The starting design was a nanobody (VHH) that sat across a largely helical face of its target, a phage related protein from Anoxybacillus, with all three CDR loops in contact. None of these binders was made or tested; their structures and binding effects are all predictions.

Target sequence: MQIGEKQIGLKATPLALLYYKQAFNSDLIGDMMKMQSLADDPSTFDSVLLLQIAWAMAKAHEGVGKPFPDFTTWVAELDSFDFSDTTVMGAIMDEATDGFFRRSGRNGGNTK

Starting design: EVQLVESGGGLVQPGGSLRLSCAASGFAFFLFRMSWVRQAPGKGLEWIGRIKAAGGTTYNPSLESLVTISRDNSKNTLYLQMNSLRAEDTATYYCARNDILSSDVYFGMDYWGQGTTVTVSS

This is the structural model for those sequences.
């Protein structure tokens, strides 16, 4: 649903965390937490970091044992990707936030 | 420095319409979910709605028929369209930024504008 919306499934699961660590030698959750301070200063925002998160979720969506392109190949296949296209970047952030950072204690609802 | 500046408030007749704007600066606006909240004189805060970074909206059910939230990420601007205004819609209207890591529609607002006042009076 993300880039090309209907062509790319994103899945925020433990498998995405594993794939992210394997490919980038970094922690996906930690990098998302850093994203807030990066976004508080537009001059320090890292668009590639958001694409790396999307790649890991896309690979997790396909599932274990399925062939999936490495990050560089995957990015190259995003034909005509416009880094000024904030709609795609916003949609990736919305999906990752909804998937990895669901409100703790949501079982208590919105009254507390 | 994060700044949110509301505008477009004023005096309007009952049944009238008004569009409020919120100019955002000092952060990557296009990544953040944004909310509108109002406070009638002598009352508590009432959440109006939230818009996701890519434009998906969620509204307070009691206000859904009166309001439309939109955004223009190229202009770093959030909008609130209000229609069929009533005297009870008289309030100070605030835009607020949701914490980038929060998906909760009612909580996680970390920066607020100073507000713009709407008075609905004949």
């Amino acid at each position: 649903m993300q880039i090309g919306e209907k062509q790319i499934g994103l899945k925020a699961t433990p498998l995405a965390l594993l794939y992210y660590k394997q490919a980038f030698n970094s922690d996906l959750i930690g990098d998302m937490m850093k994203m807030q301070s990066l976004a508080d200063d537009p001059s320090t925002f890292d668009s590639v970091l958001l694409l790396q998160i999307a790649w890991a979720m896309a690979k997790a969506h396909e599932g274990v044992g399925k062939p999936f392109p490495d990050f560089t190949t995957w990015v190259a296949e995003l034909d005509s990707f416009d880094f000024s296209d904030t709609t795609v970047m916003g949609a990736i952030m919305d999906e990752a936030t909804d998937g990895f950072f669901r409100r703790s204690g949501r079982n208590g609802g919105n009254t507390k | 420095e994060v700044q949110l500046v509301e505008s477009g408030g004023g005096l309007v007749q009952p049944g009238g319409s008004l569009r409020l704007s919120c100019a955002a600066s000092g952060f990557a606006f296009f990544l953040f979910r944004m909310s509108w909240v109002r406070q009638a004189p002598g009352k508590g805060l009432e959440w109006i709605g939230r818009i996701k970074a890519a434009g998906g909206t969620t509204y307070n059910p009691s206000l859904e028929s009166l309001v439309t939230i939109s955004r223009d990420n190229s202009k770093n601007t959030l909008y609130l369209q209000m229609n069929s205004l009533r005297a009870e819609d008289t309030a100070t209207y605030y835009c607020a930024r949701n914490d980038i890591l929060s998906s909760d529609v009612y909580f996680g607002m970390d920066y607020w504008g100073q507000g713009t006042t709407v008075t609905v009076s004949s």

Numbering runs sequentially along each chain, without an antibody scheme. In CDR1, Phe30 and Leu31 lay against the target's Phe45 and Met89. Binder Arg33 and Lys52 faced the acidic target pair Asp94 and Asp98, while Ile100 and Leu101 of CDR3 covered target residues including Met33, Met93 and Phe101. Each round edited the running best, at first the starting design, and only improvements were carried forward.

Round 1 combined K52N and S103E. Binder Lys52 had formed a salt bridge with target Asp98, while Ser103 only grazed the region around target Phe101. Predicted affinity was lower. Glu103 rested on the target's Phe101 and Arg103, but Asn52 could not keep the salt bridge, and binder Arg33 lost its bonds to target Asp94. Making the binder more negative near an acidic patch was probably the cost.

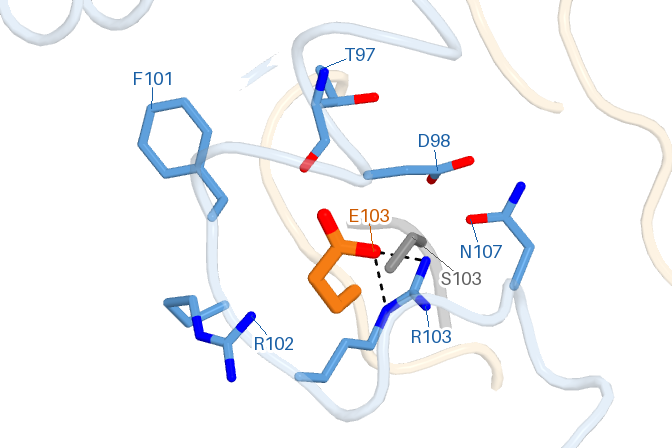
S103E is shown with the old side chain gray, the new one orange and target residues, including Phe101 and Arg103, blue. The close-ups each come from a single predicted structure, whose polar contacts are dashed; the text follows the consensus of the predictions, so the two can differ.

Round 2 made G26R and A28V in CDR1. Gly26 had lain loosely near target Asp40 and Pro42, and Ala28 had shared a backbone hydrogen bond with target Ala39. The pair gave higher predicted affinity and became the running best. Val28 kept that bond and reached target Pro42 and Phe45, while Arg26 stayed peripheral. Fuller hydrophobic packing may have helped, though the binder also gained contacts with Gly109 and Asn110 in the target's tail.

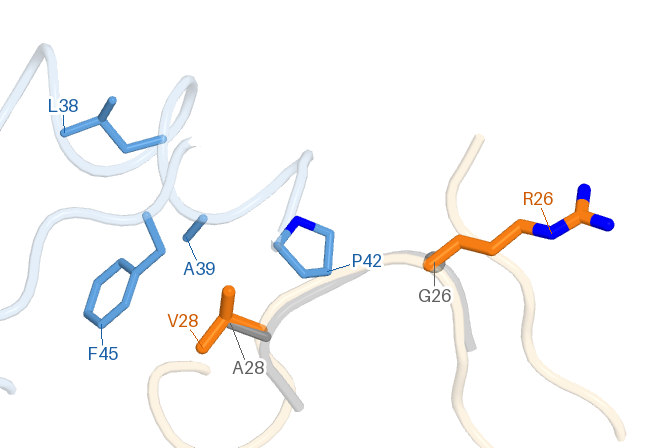
A28V and G26R are shown with target Leu38, Ala39, Pro42 and Phe45.

Round 3 tried F107L at a CDR3 position with no stable hold on the target. Predicted affinity was about the same. Leucine found no partner either, suggesting that the ring had contributed little.

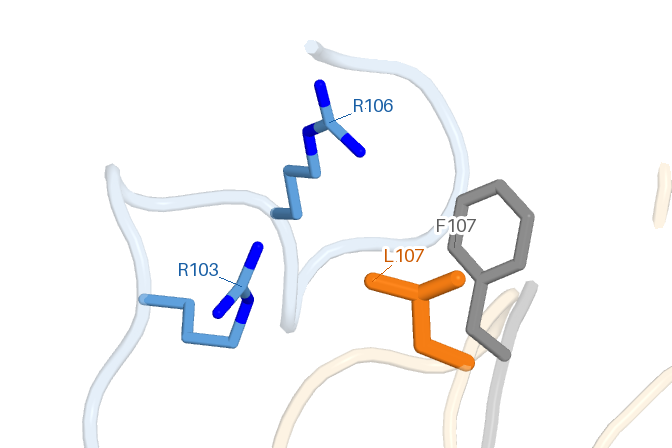
F107L appears beside target Arg103 and Arg106.

In round 4, D104T replaced a CDR3 aspartate that by then only brushed target Arg103. The edit left predicted affinity essentially unchanged. Threonine made equally slight contact, so the negative charge seemed dispensable.

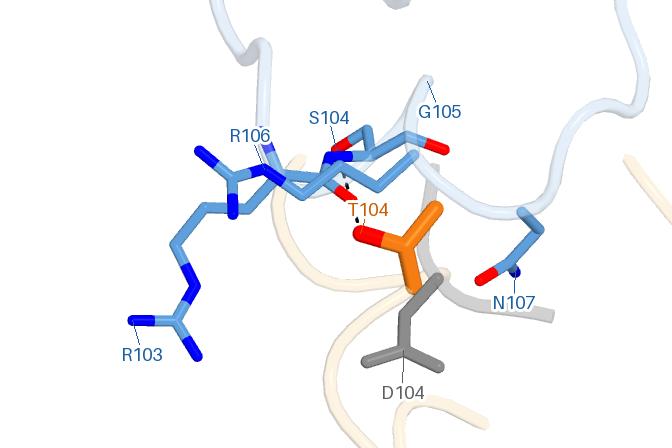
D104T is drawn with the target stretch from Arg103 to Asn107.

Round 5 paired T57N in CDR2 with S102Y in CDR3. Thr57 had skimmed target Asn110, and Ser102 had no regular partner. There was no clear change in predicted affinity. Asn57 sat free and Tyr102 scarcely reached target Arg103. The tail contacts from round 2 disappeared, which suggested they were worth little.

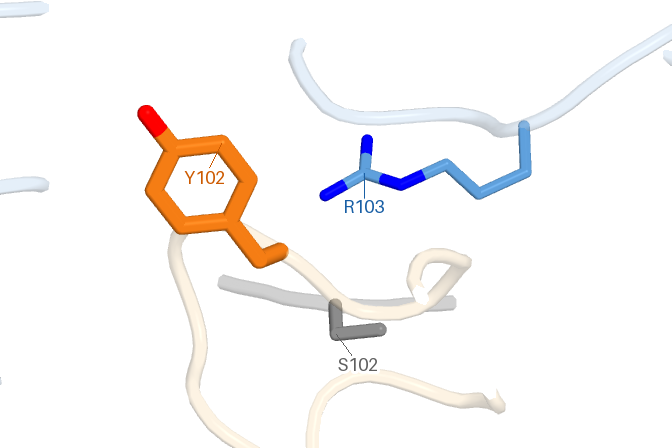
S102Y is shown near target Arg103.

Round 6 introduced L31G and F32S in CDR1, where Leu31 had nestled among target Met35, Phe45 and Met93, and Phe32 had covered target Ala39. Predicted affinity came out lower. Gly31 retained only a trace of contact with target Met93, and Ser32 had no steady partner. Lost hydrophobic packing was the likely cause, although the two edits could not be separated.

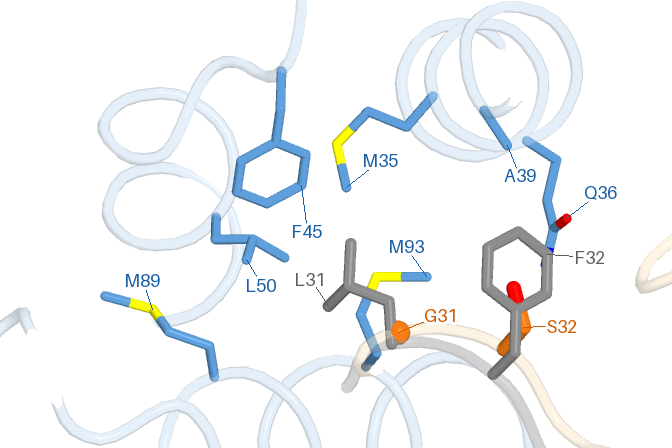
L31G and F32S appear with target residues including Met35, Ala39, Phe45 and Met93.

In round 7, the edits were F30E and D104W. Binder Phe30 had leaned on target Thr86 and Met89, while Asp104 lay just within reach of target Arg103. This variant had lower predicted affinity. Glu30 kept target Thr86 but lost Met89, and Trp104 remained marginal. A carboxylate probably suited the nonpolar surface poorly, though a cost from the tryptophan could not be excluded.

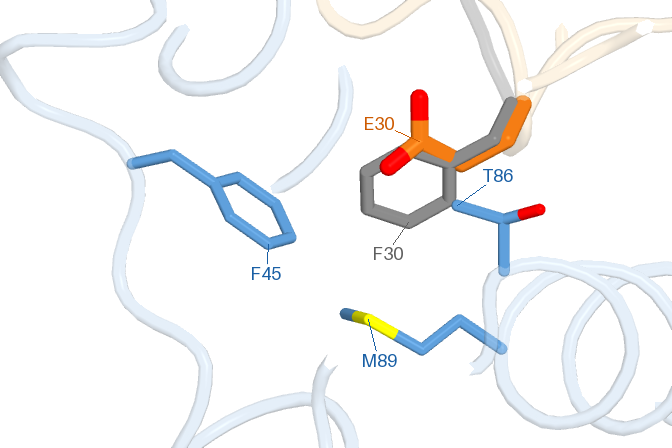
F30E is shown with target Phe45, Thr86 and Met89.

Round 8 tested L31K alone, changing the CDR1 leucine seated against target Met35, Phe45 and Met93. Predicted affinity was far lower. Lys31 still touched the first two but not Met93, and binder Val28 lost its packing against target Ala39. Lysine's carbon chain can partly imitate leucine, but its charge was probably costly in such oily surroundings.

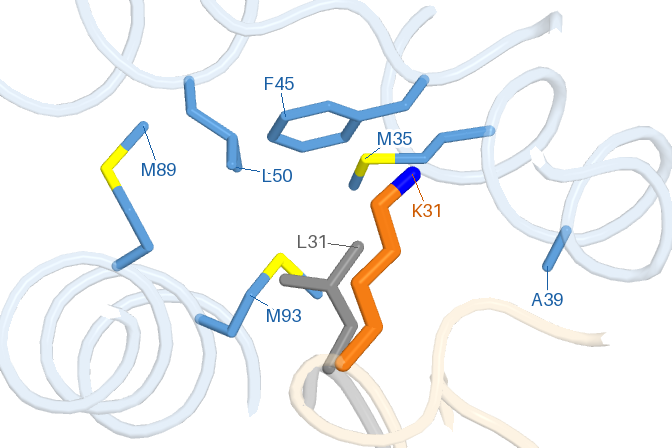
L31K is drawn among target residues including Met35, Phe45 and Met93.

Round 9 brought R97M and Y106W into CDR3. Arg97 had made a salt bridge to target Asp40, and Tyr106 had rested on target Gly108. Predicted affinity held roughly level. Trp106 had no lasting contact and binder Val28 lost its backbone bond, but Met97, Val2 and Phe27 of the binder gathered against target Ala39. That new packing may have offset the losses.

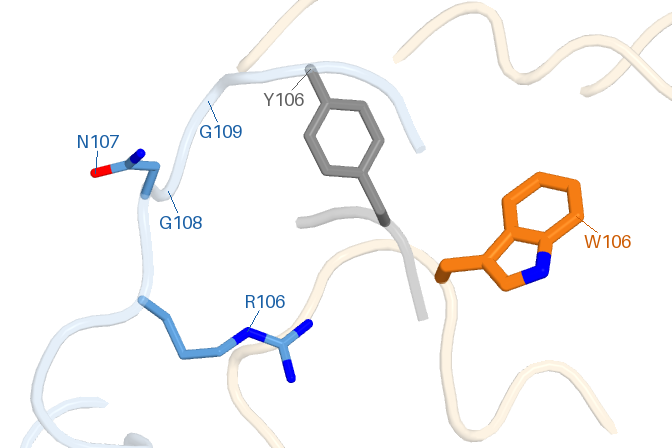
Y106W appears with the target stretch from Arg106 to Gly109.

Round 10 made A54P in CDR2, where alanine had touched target Ala91 and hydrogen bonded through its backbone to target Asp94. The result was much lower predicted affinity. Pro54 lay against both residues, but the bond was gone. Proline has no backbone NH to offer a carboxylate, which most likely explained the drop.

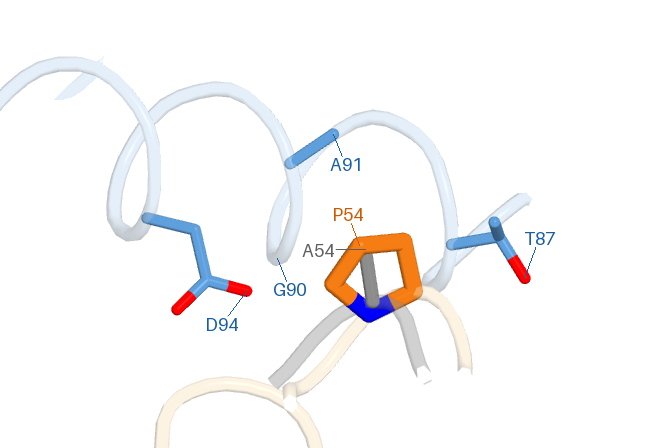
A54P is shown with target Thr87, Gly90, Ala91 and Asp94.

In round 11, V105P and Y106R changed neighbouring CDR3 residues at target Gly108, which Val105 had grazed and Tyr106 had pressed against. Predicted affinity was higher, and both edits joined the running best. Neither new residue held the target steadily, so direct contacts did not explain the gain. Elsewhere, binder Ser103 gained a hydrogen bond to target Asp98, and binder Arg33 and Ile100 added packing against target Asp94 and Met35, respectively. The loop may have settled into a more favorable shape.

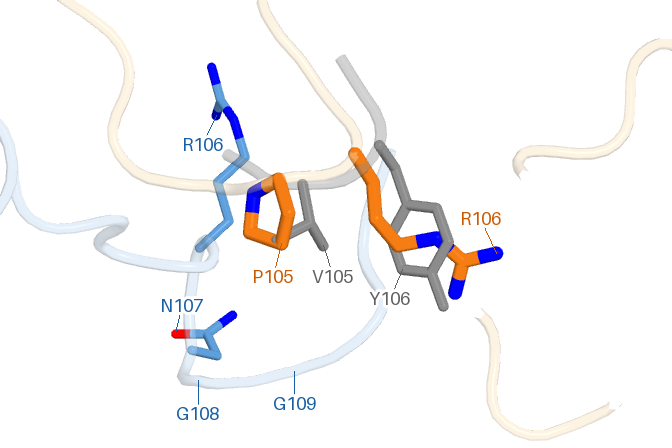
V105P and Y106R are drawn beside target Arg106, Asn107, Gly108 and Gly109.

Round 12 tried F30W on the CDR1 ring that lay over target Thr86 and Met89. With higher predicted affinity, this variant became the running best. Trp30 kept both contacts and extended to target Phe45 and Leu50, while the binder's framework Asn73 formed a hydrogen bond to target Thr86. The larger ring appeared to fill the hydrophobic patch more completely.

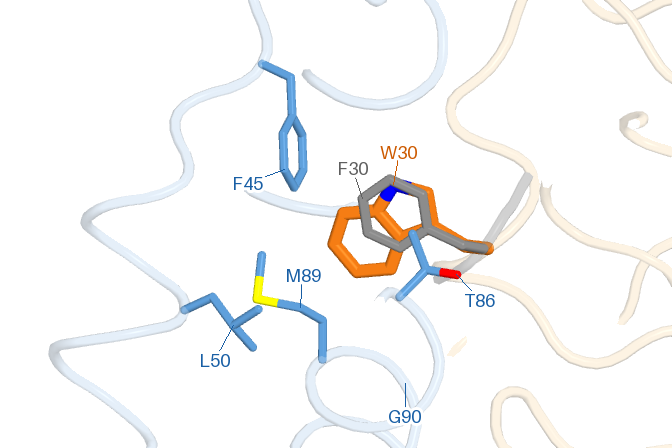
F30W appears with target Phe45, Leu50, Thr86, Met89 and Gly90.

Round 13 combined F32H and F107L. Binder Phe32 had contacted target Gln36 and Ala39, and Phe107 now rested on the target's Arg106. Predicted affinity hardly moved. His32 hydrogen bonded to target Gln36, perhaps compensating for lost packing, while Leu107 again found no partner.

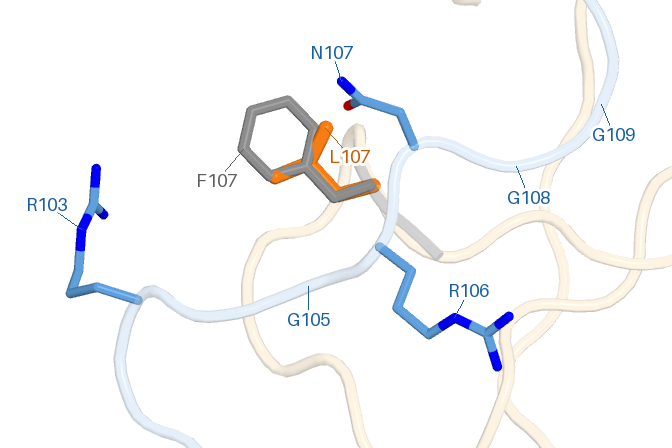
F107L is shown near target residues including Arg103 and Arg106.

In round 14, F27V altered a CDR1 residue at the fringe of target Ala39, Asp40 and Pro42. Predicted affinity was similar to that of the running best. Valine made the same glancing contacts, so an aromatic ring seemed unnecessary there.

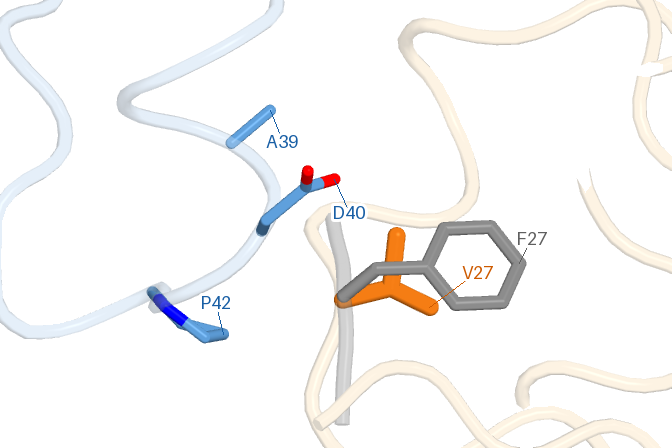
F27V is drawn with target Ala39, Asp40 and Pro42.

Round 15 paired L31I with I100W. Binder Leu31 had sat against target Met35, Phe45 and Met93; binder Ile100 had touched target Gln36 and Met93, with backbone hydrogen bonds to Gln36 and Thr97. Together they gave lower predicted affinity. Ile31 kept leucine's partners. Trp100 touched more of the target but lost the bond to Thr97, and binder Ser103 let go of target Asp98. The bulky ring may have displaced CDR3, although isoleucine's different branching could also have mattered.

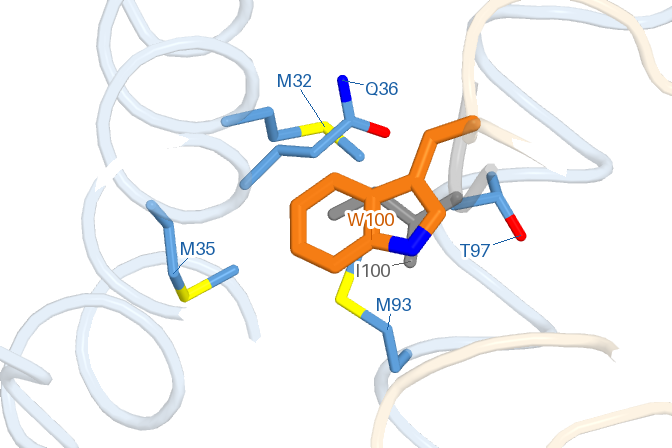
I100W appears among target Met32, Met35, Gln36, Met93 and Thr97.

Round 16 made R33T and L101I. Binder Arg33 had formed salt bridges to target Asp94 and Asp98, and Leu101 had fitted against target Met32, Met33 and Phe101. Predicted affinity was lower. The binder shifted on the target, Thr33 hydrogen bonded to target Arg102 instead, and Ile101 no longer reached target Met32. Losing the charge pairing was a plausible cause, but neither edit was tested alone.

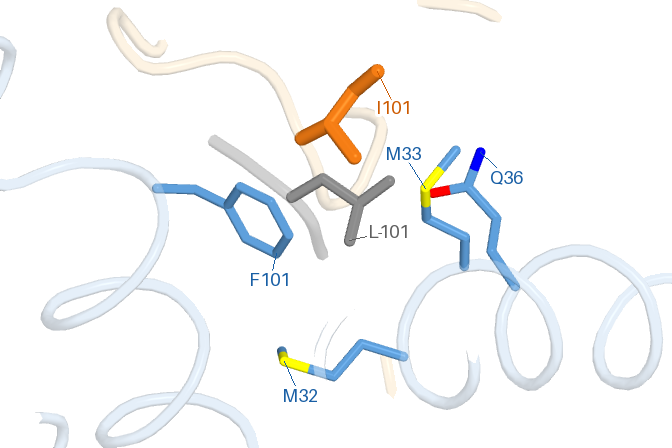
L101I is shown with target Met32, Met33, Gln36 and Phe101.

Round 17 tested F27R, at the CDR1 position loosely bordering target Ala39, Asp40 and Pro42. Predicted affinity ended up far lower. Arg27 lay against target Pro42 without forming a salt bridge to Asp40, and binder Val28 lost its backbone bond to target Ala39. Since valine had been tolerated, the long, charged side chain may have disturbed CDR1. The lost bond alone was an incomplete explanation, as round 9 had also lacked it.

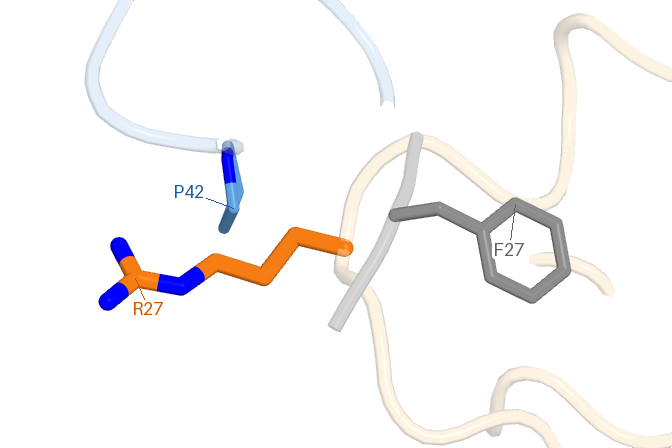
F27R is drawn near target Pro42, with the old binder laid onto the new pose.

In round 18, W30M accompanied R97Y. Binder Trp30 had spanned target Phe45, Leu50, Thr86 and Met89, and Arg97 had paired with target Asp40. The variant showed much lower predicted affinity. Met30 fell short of target Leu50, Tyr97 had no stable contact, and the binder moved out of its earlier position. Since round 9 had tolerated losing that salt bridge, reduced packing at position 30 or a poor fit for tyrosine seemed likelier causes.

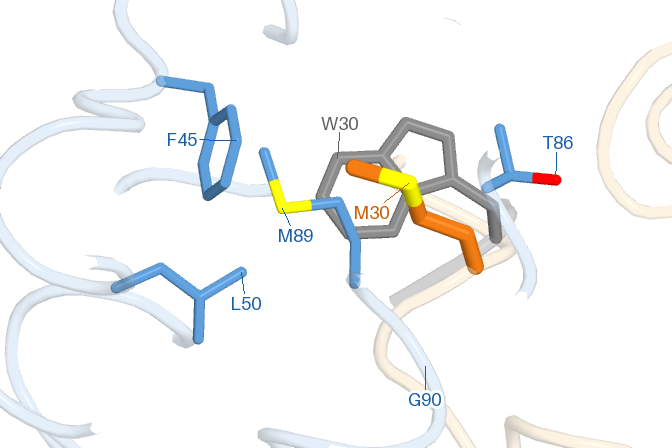
W30M appears with target Phe45, Leu50, Thr86, Met89 and Gly90.

Round 19 introduced R33Y and Y111W. Binder Arg33 had engaged target Asp94, Thr97 and Asp98, whereas Tyr111 of CDR3 only skirted target Asp40. Predicted affinity was lower by a wide margin. Tyr33 still lay on that helix and hydrogen bonded to target Asp98, but the salt bridges were gone, and Trp111 made no steady contact. As in round 16, a neutral side chain was probably a poor substitute for arginine's charge.

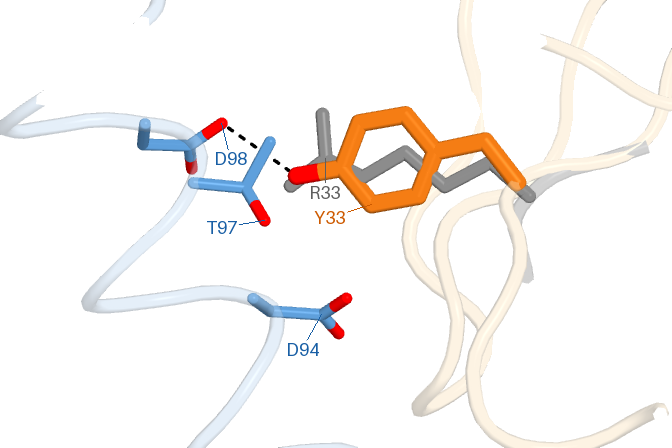
R33Y is shown with target Asp94, Thr97 and Asp98.

The best design overall was the one from round 12, carrying G26R, A28V, F30W, V105P and Y106R. Its predicted affinity was far higher than that of the start, and its interface was modelled with confidence.

Final design: EVQLVESGGGLVQPGGSLRLSCAASRFVFWLFRMSWVRQAPGKGLEWIGRIKAAGGTTYNPSLESLVTISRDNSKNTLYLQMNSLRAEDTATYYCARNDILSSDPRFGMDYWGQGTTVTVSS

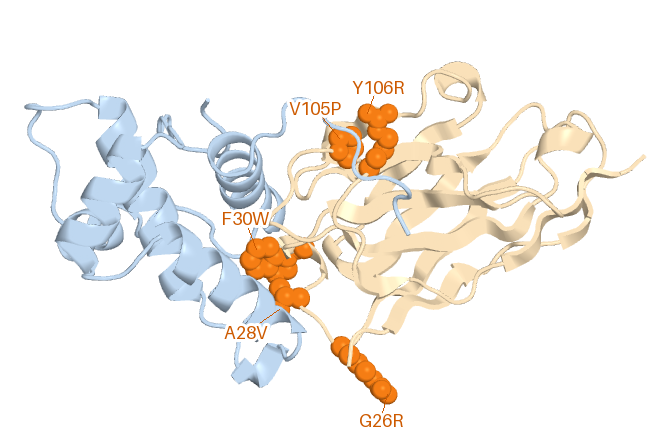
The whole final complex is shown with the target pale blue, the binder pale orange and the side chains that differ from the start as orange spheres.

Against this target, the predictions favored a binder that covered the hydrophobic surface around target Phe45, Leu50, Met89 and Met93 with tryptophan at position 30, leucine at 31 and probably valine at 28. At the target's Asp94 and Asp98, they favored positive side chains at binder positions 33 and 52 and a free backbone NH at 54. In CDR3, the preferred designs kept the medium-sized nonpolar Ile100 and Leu101 and carried Pro105 with Arg106. The evidence for these CDR3 choices, and for positions 28, 33 and 52, came from paired edits. Binder positions 104 and 107 and contacts with the target's tail seemed to matter little. The changes to avoid, by these predictions, were charged side chains at binder positions 27 and 31 and proline at 54, and less certainly a charge at 30, neutral replacements at 33 or 52, and extra bulk at 100.